# Mutations in a nanobody designed against ribosomal protein eL30

The target was large ribosomal subunit protein eL30 from unclassified *Candidatus* Altiarchaeales.

Target sequence: MKELKQKLGTAVKTGKLAIGSKNVIKLLLNGTSKMIILSVNCPKDLKEKIVYYCRLAEVPCHTAKSSGMEIGAACGKPFNISALAVIQEGDSTILDLAR

Starting nanobody, numbered sequentially along the chain: QVQLVESGGGLVQAGGSLRLSCAASGFTISNFAAGWYRQAPGKEREFVAAINPSGSSTYYADSVKGRFTISRDNAKNTVYLQMNSLKPEDTAVYYCAVFEIPDDYDYYTKEYWGQGTQVTVSS

Predicted starting complex, target first:
């Protein structure tokens, strides 16, 4: 099964993610990441800002079909996640979403 | 000293109900999002339910939606999980966790976990 939920679960356990829009923006400005994932309901202004920074940093940006609460649950967090960064994919196939 | 303590677990027959409590001490949970998780023997820990700091918004795993209700009483510094229509597959150790959400709904600064409480559902 190759659902986003399964990919995120594996990435959380075997890889490294940065959770939240503040961490995503920080990494796009001052660090490195392999991909950014946005929730389907990421606020429009925030999404436009992150997409712009992804373009400048040459980091793939994927907008999921999942809500921020679904992404939170998949990452084991009890809150909405509008954006996350994949630092290390681990054993997951999550980077395939960037293709 | 910061502590989360779960209580209310036990043995119950299928179709029964239990109410779990998660009491916080040494800090105030009002700025914390809270969740319940469970881990069955030989399986990975999985998400069960979430509630935002004010208690105005909740979210549930599909497997428990309609049967479980997460709630909180910030005045009592406690989070609850009401479990109804229990099934044998609900058998697990249930954990409470809280995440401090200062100014950003999708950003947290602190994370605390309870020690877990056993729930066993017999047929």
């Amino acid at each position: 099964m190759k659902e986003l939920k399964q990919k995120l679960g594996t990435a959380v356990k075997t890889g490294k993610l940065a959770i939240g829009s503040k961490n995503v923006i920080k990494l796009l400005l001052n660090g490195t990441s392999k991909m950014i994932i946005l929730s389907v309901n990421c606020p429009k202004d925030l999404k436009e800002k992150i997409v712009y920074y992804c373009r400048l940093a040459e980091v793939p940006c994927h907008t999921a079909k999942s809500s921020g609460m679904e992404i939170g649950a998949a990452c084991g967090k009890p809150f909405n996640i509008s954006a996350l960064a994949v630092i290390q994919e681990g054993d997951s196939t999550i980077l395939d979403l960037a293709r | 000293q910061v502590q989360l303590v779960e209580s209310g677990g036990g043995l119950v027959q299928a179709g029964g109900s239990l109410r779990l409590s998660c009491a916080a001490s040494g800090f105030t949970i009002s700025n914390f999002a809270a969740g319940w998780y469970r881990q069955a023997p030989g399986k990975e820990r999985e998400f069960v339910a979430a509630i935002n700091p004010s208690g105005s918004s909740t979210y549930y795993a599909d497997s428990v939606k309609g049967r479980f209700t997460i709630s909180r009483d910030n005045a009592k510094n406690t989070v609850y999980l009401q479990m109804n229509s229990l099934k044998p597959e609900d058998t697990a150790v249930y954990y409470c966790a809280v995440f401090e959400i200062p100014d950003d709904y999708d950003y947290y600064t602190k994370e605390y976990w309870g020690q877990g409480t056993q729930v066993t559902v017999s047929s």

All structures and binding effects were predicted computationally rather than measured.

## 1. F99I/D104T/Y107S

The first mutant altered CDR3, where F99 lay against target K77, P78 and F79, D104 against K22, and Y107 against N23. Predicted binding was far weaker than for the starting design. No reliable complex emerged; losing two aromatic rings may have contributed, but the mutations could not be separated.

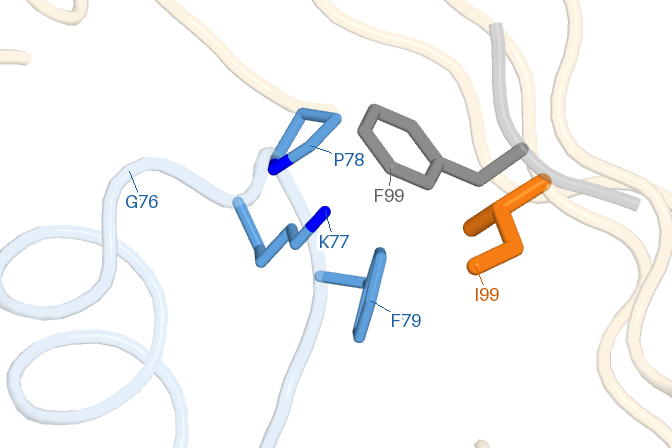
F99I near target G76, K77, P78 and F79, with the old side chain gray, the new one orange and target residues blue. Here and below, any dashes link polar atoms that lie close in one sampled model; the text follows the consensus of the predictions, so the two can differ.

## 2. Y59P

Y59 in CDR2 rested on the target's helical residues M69, E70 and A73. With proline there, the nanobody was predicted to bind more weakly. Contact with E70 disappeared, although binder S57 now reached M69. Proline, which restricts the backbone and lacks an amide hydrogen, probably suited this position poorly.

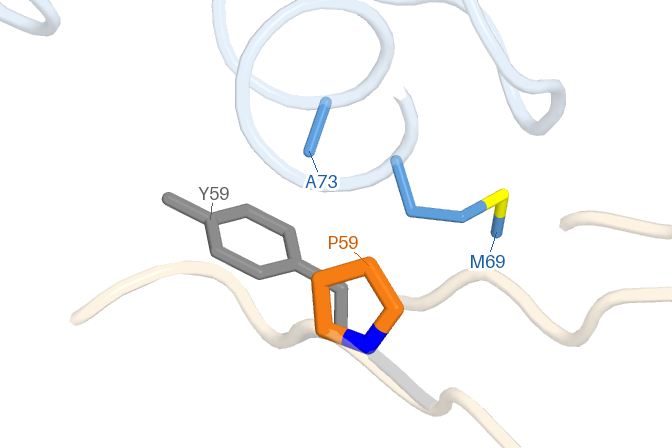
Y59P beside target M69 and A73, with the old binder laid onto the new pose.

## 3. A34N/G35S/Y107V

A34 and G35 in CDR1 only grazed target P78, while Y107 contacted target N23. This mutant underperformed the starting design by a wide margin in silico. It could not be placed with confidence, so contacts offered no explanation, though larger CDR1 side chains might have disturbed the nanobody's own packing.

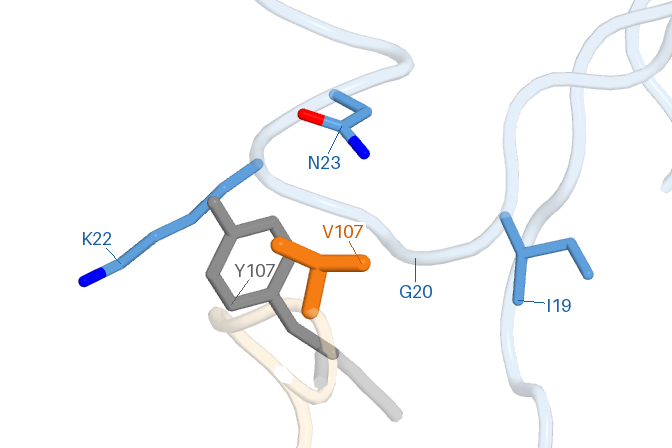
Y107V near target I19, G20, K22 and N23.

## 4. Y59V/I101M/Y108A

Y59 covered target M69, E70 and A73; in CDR3, I101 touched target F79, and Y108 both K77 and F79. The combination was predicted to bind more tightly and became the best design so far.

V59 kept the tyrosine's partners, and M101 and A108 both met F79. Binder D106 gained a hydrogen bond to the backbone of target A83, while binder A33 lost contact with P78, and F99 with K77. Shedding two bulky rings may have let CDR3 settle differently, but no single mutation could be credited.

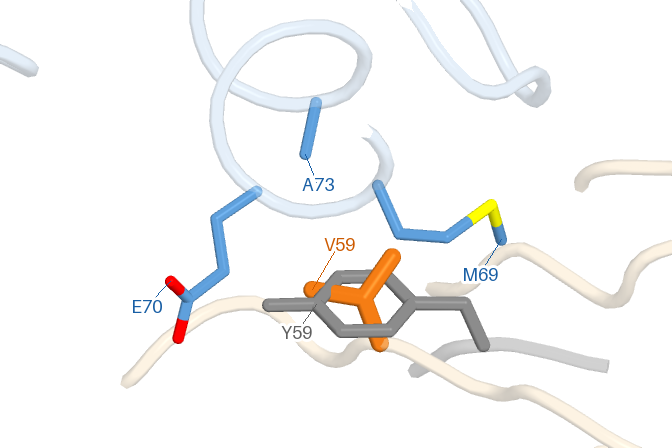
Y59V beside target M69, E70 and A73.

## 5. A33L/A50P/D106N

A33 contacted target F79, and A50 in CDR2 contacted P78. D106 nestled against target G20, S21, I81 and S82, hydrogen-bonding to S21 and to the backbone of S21, S82 and A83. The mutant was a much poorer predicted binder, with no dependable pose. Removing a charge suited to backbone amides was one plausible cause; crowding around P78 and F79 was another.

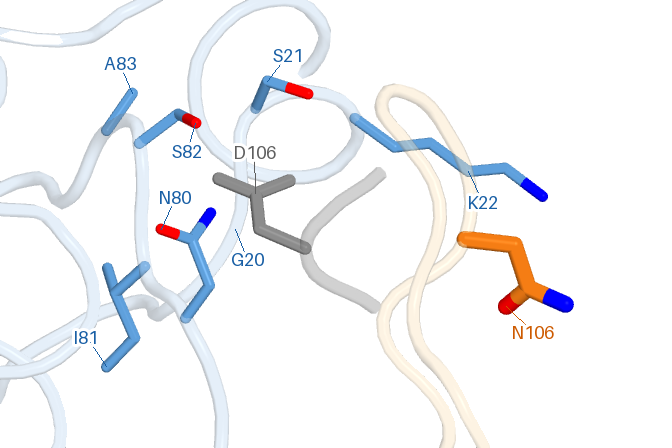
D106N among target G20–K22 and N80–A83, with the mutant laid onto the earlier design's pose.

## 6. F99Y

The ring of F99 sat against target P78 and F79. Adding a hydroxyl was predicted to be advantageous, and F99Y was carried forward. Y99 kept the same partners, and binder Y107 gained contact with target K22. Tyrosine presumably preserved the favorable fit of an aromatic ring against proline and phenylalanine, but the contacts did not reveal what the hydroxyl added.

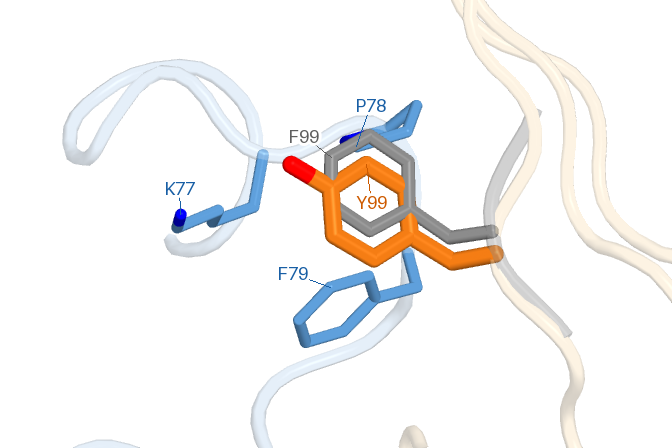
F99Y beside target K77, P78 and F79.

## 7. I51V/Y99D/Y105F

I51 in CDR2 brushed target M69 and P78, Y99 lay on P78 and F79, and Y105 in CDR3 skimmed S21 and N80. Predicted binding became much weaker, and no convincing complex was obtained. Y99D was the likeliest cause, as it replaced a ring with a charge beside nonpolar residues, although it was not tested alone.

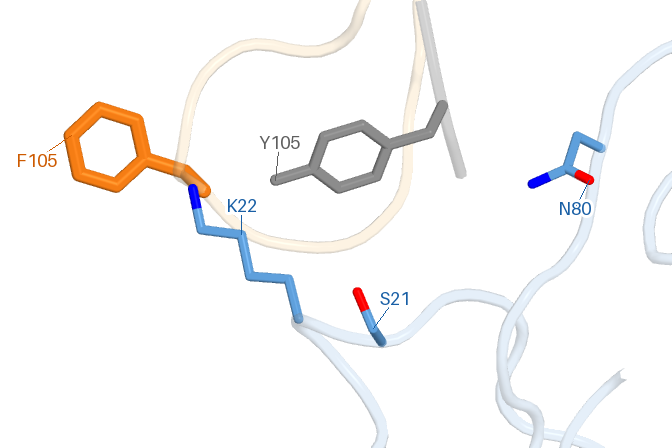
Y105F near target S21, K22 and N80, with the mutant laid onto the earlier design's pose.

## 8. V59A/D106Q/A108T

V59 spanned target M69, E70 and A73, D106 held its hydrogen bonds to target S21, S82 and A83, and A108 touched target F79. Together, the mutations were predicted to be severely damaging. T108 still met F79, but A59 retained only M69, and Q106 merely grazed G20. The longer, neutral glutamine apparently could not reproduce the aspartate's bonds, and reduced coverage of the helix may have compounded the loss.

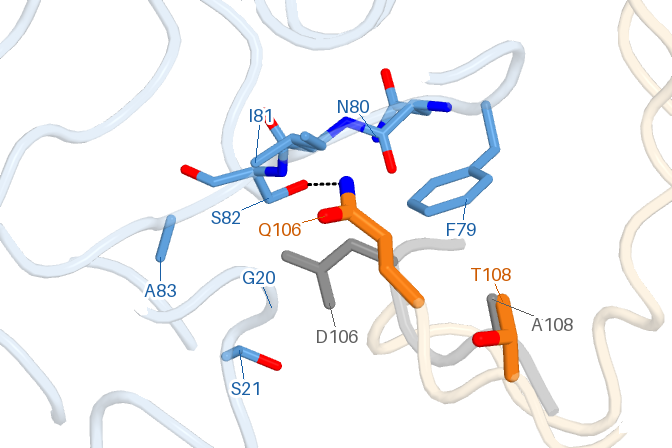
D106Q and A108T with target G20, S21 and F79–A83.

## 9. V59F/D106H/Y107E

This mutant replaced V59 on the target's M69 helix, D106 between target S21 and S82, and Y107 beside target K22. It was predicted to bind far more weakly than the best design so far.

Neither H106 nor E107 made lasting contact, and F59 missed A73. Binder Y99 gained target K77, but A108 left F79 and framework D62 lost its salt bridge to target K5. Such scattered changes suggested that the pose had shifted, perhaps because histidine could not anchor CDR3.

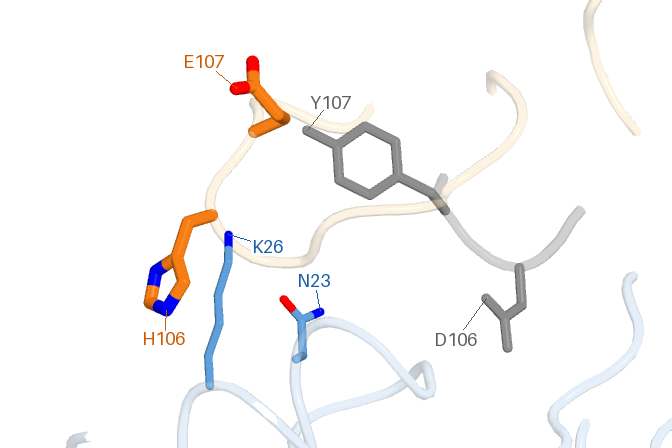
D106H and Y107E with target N23 and K26, the old binder laid onto the new pose.

## 10. A33I/V59I/A97R

A33 adjoined target F79, V59 contacted target M69, E70 and A73, and A97, at the base of CDR3, lightly touched target P78. Enlarging all three gave a far poorer predicted binder. Its position on the target was uncertain, but isoleucine or the long, charged arginine could have crowded P78 and F79.

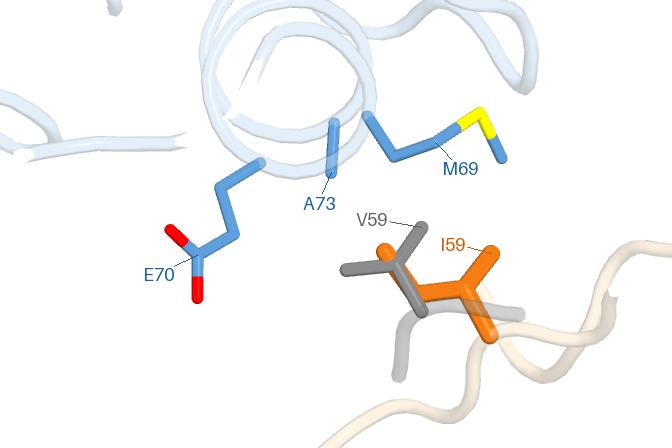
V59I near target M69, E70 and A73.

## 11. G35M/Y105L/D106Y

G35 made marginal contact with target P78, as did Y105 with S21 and N80, whereas D106 was hydrogen-bonded to S21, S82 and A83. In silico, the mutant underperformed badly and yielded no trustworthy pose. Tyrosine was probably too large for the aspartate's site, though methionine in place of glycine could also have been disruptive.

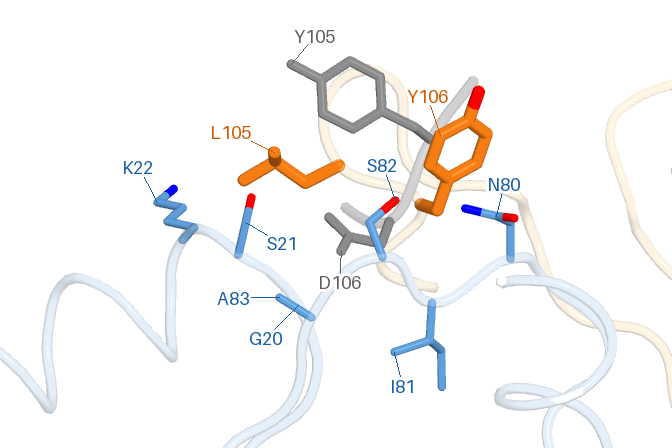
D106Y and Y105L near target G20–K22 and N80–A83.

## 12. A50L/D106N/Y107D

A50 faced target P78, D106 bridged the target backbone at S21 and S82, and Y107 leaned on target K22. Predicted binding was far weaker, and the complex could not be modelled reliably. Asparagine resembles aspartate in size but replaces an acceptor oxygen with a donor group, a likely mismatch for backbone amides. Crowding by L50 was also possible.

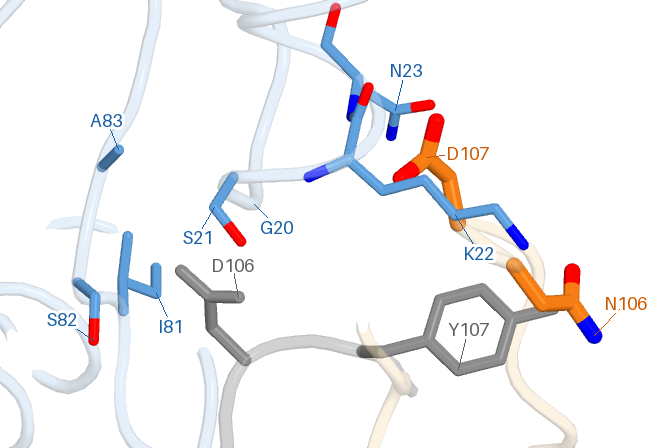
D106N and Y107D near target G20–N23 and I81–A83, with the mutant laid onto the earlier design's pose.

## 13. S56G

S56 in CDR2 had no persistent contact with the target. Glycine was predicted to be tolerated, leaving binding about the same, and was not retained. G56 likewise stayed clear of the target, so the serine side chain probably contributed little.

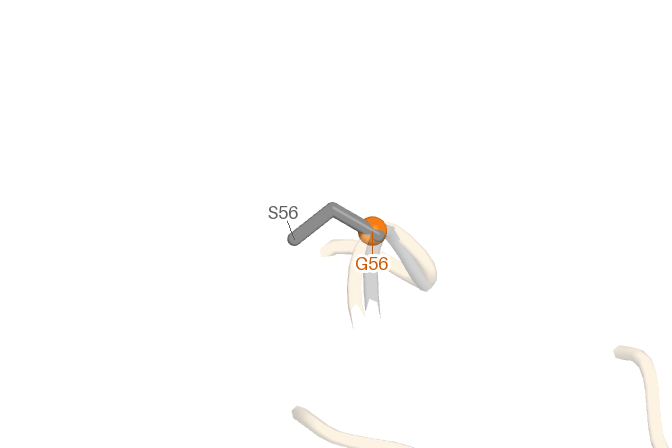
S56G, with no target residue close enough to be drawn.

## 14. A33S/P102T/Y107D

A33 touched target F79, P102 in CDR3 had no regular partner, and Y107 lay against target K22. This mutant outperformed the best design so far in silico and replaced it.

S33 kept F79 and added a hydrogen bond to the backbone of P78, while D107 formed a salt bridge with K22. T102 remained off the interface. A small hydroxyl beside exposed backbone and an acid beside lysine were both plausible gains, but their shares were unresolved. Y107D had also appeared in mutant 12, suggesting that its companions were responsible there.

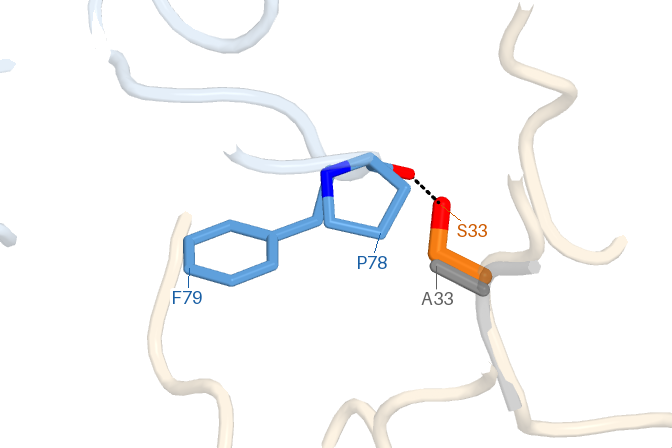
A33S beside target P78 and F79.

## 15. D106E

D106 fitted among target G20, S21, I81 and S82, bonding to the backbone of S21, S82 and A83. Lengthening it by one methylene was predicted to be highly damaging.

E106 retained only S82, with which it formed a hydrogen bond. Binder Y105 lost its contact with target P43 and its backbone hydrogen bond to N80, and the salt bridge from D107 to K22 broke. Because the charge was unchanged, the site appeared to require aspartate's short reach, which probably positioned the neighboring CDR3 residues too.

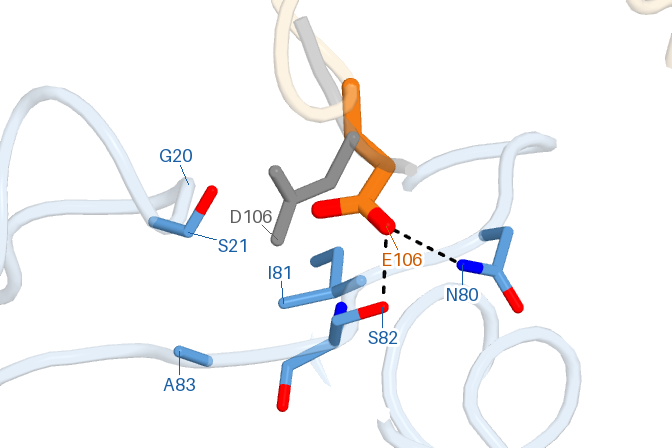
D106E with target G20, S21 and N80–A83.

## 16. S57K

S57 in CDR2 lay just within reach of target M69. Lysine left predicted binding essentially unchanged and was not carried forward. K57 rested more fully on M69, but binder D107 lost its packing against target K22. The changes may have offset each other, or this peripheral position may have mattered little.

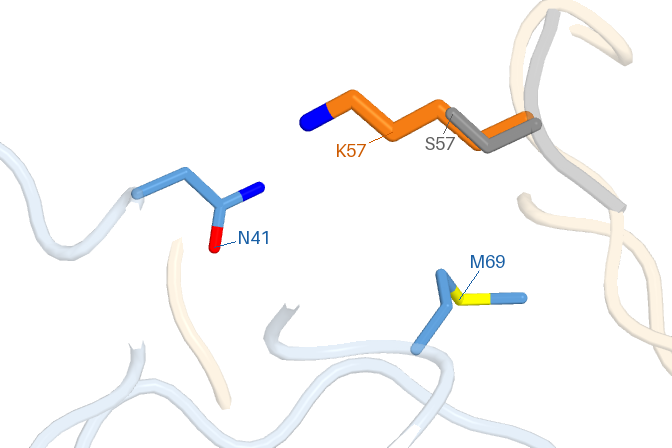
S57K near target N41 and M69.

## 17. S33L

S33 hydrogen-bonded to the backbone of target P78 and contacted F79. The leucine mutant was predicted to bind much more weakly, and no credible pose was found. The missing hydroxyl was unlikely to be the whole reason, since alanine had been accommodated. Excess bulk was more probable, consistent with mutants 5 and 10, which carried leucine and isoleucine here.

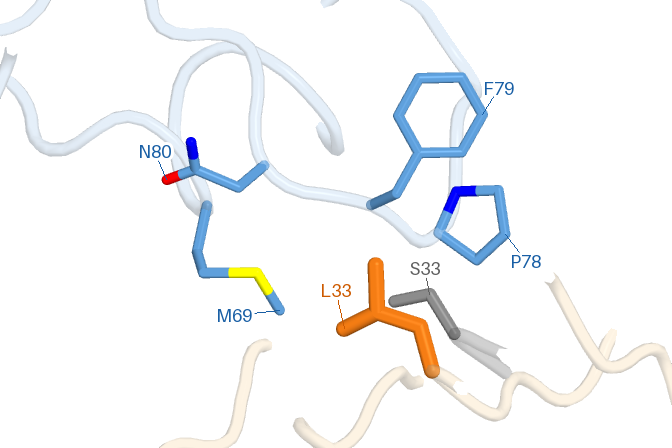
S33L near target M69, P78, F79 and N80.

## 18. A50P

The methyl group of A50 sat against target P78. Proline made the nanobody a much poorer predicted binder.

P50 kept P78 and added M69, and framework F47 gained target G76, K77 and P78. However, binder S33 lost its hydrogen bond to P78, N52 left M69, and the salt bridge from D62 to target K5 disappeared. Proline probably distorted the start of CDR2 or shifted the pose, and the extra packing did not compensate.

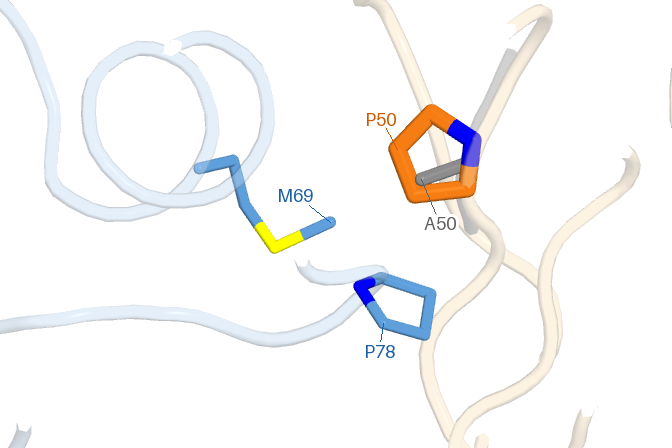
A50P beside target M69 and P78.

## 19. N52S/Y99R/D106E

N52 in CDR2 contacted target M69, Y99 covered P78 and F79, and D106 bonded to S21, S82 and A83. The mutant underperformed markedly in silico, with no well-defined complex. D106E had caused a large predicted loss alone and could have sufficed, leaving the other two effects unknown.

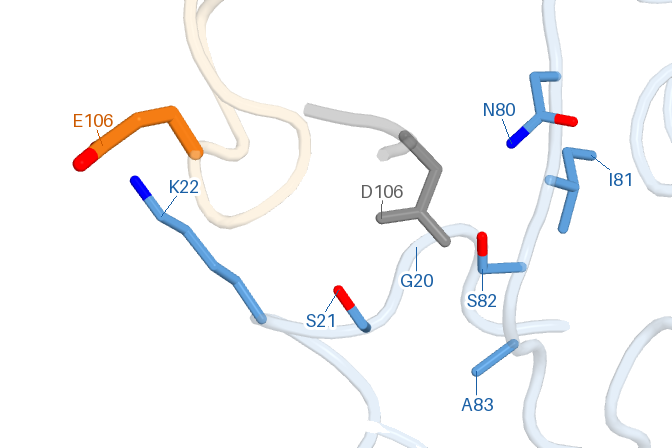
D106E among target G20–K22 and N80–A83, with the mutant laid onto the earlier design's pose.

## The final design and the target's preferences

Mutant 14 was the best overall, carrying A33S/Y59V/F99Y/I101M/P102T/Y107D/Y108A. Its interface was modelled with confidence, and its predicted binding was far stronger than that of the starting design.

Final sequence: QVQLVESGGGLVQAGGSLRLSCAASGFTISNFSAGWYRQAPGKEREFVAAINPSGSSTVYADSVKGRFTISRDNAKNTVYLQMNSLKPEDTAVYYCAVYEMTDDYDDATKEYWGQGTQVTVSS

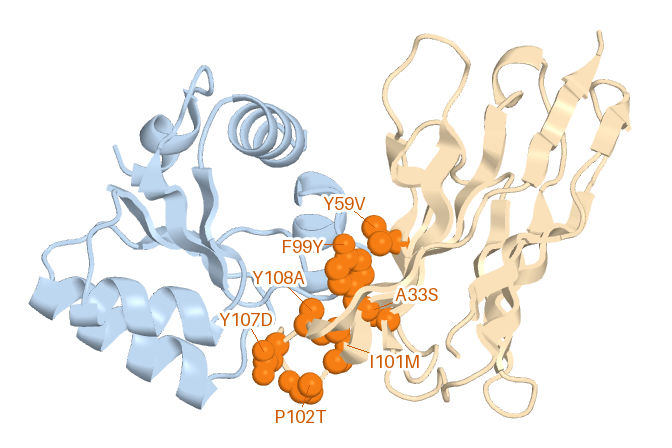
The whole final complex, with the target pale blue, the binder pale orange and side chains that differ from the start as orange spheres.

The predictions favored aspartate at binder position 106, bonded to the target backbone at S21, S82 and A83. Every mutant that replaced it fared far worse, although only glutamate was tested alone. Next to it, the favored design paired D107 with target K22, while Y105 contacted target P43, L46 and N80.

Around target P78 and F79, the predictions favored an aromatic ring at binder position 99, preferably tyrosine, with serine or alanine at 33 and alanine at 50. Binder M101 and A108 completed the packing on F79. Compact, nonpolar V59 sufficed on the target's M69 helix, though its benefit was never isolated. The framework also contributed, pairing E44 with target K13, D62 with K5, Y37 with G76 and F47 with A73.

Binder positions 56 and 57 tolerated the mutations tried. The changes most clearly disfavored were a longer side chain at 106, bulk at 33, and proline at 50 or 59.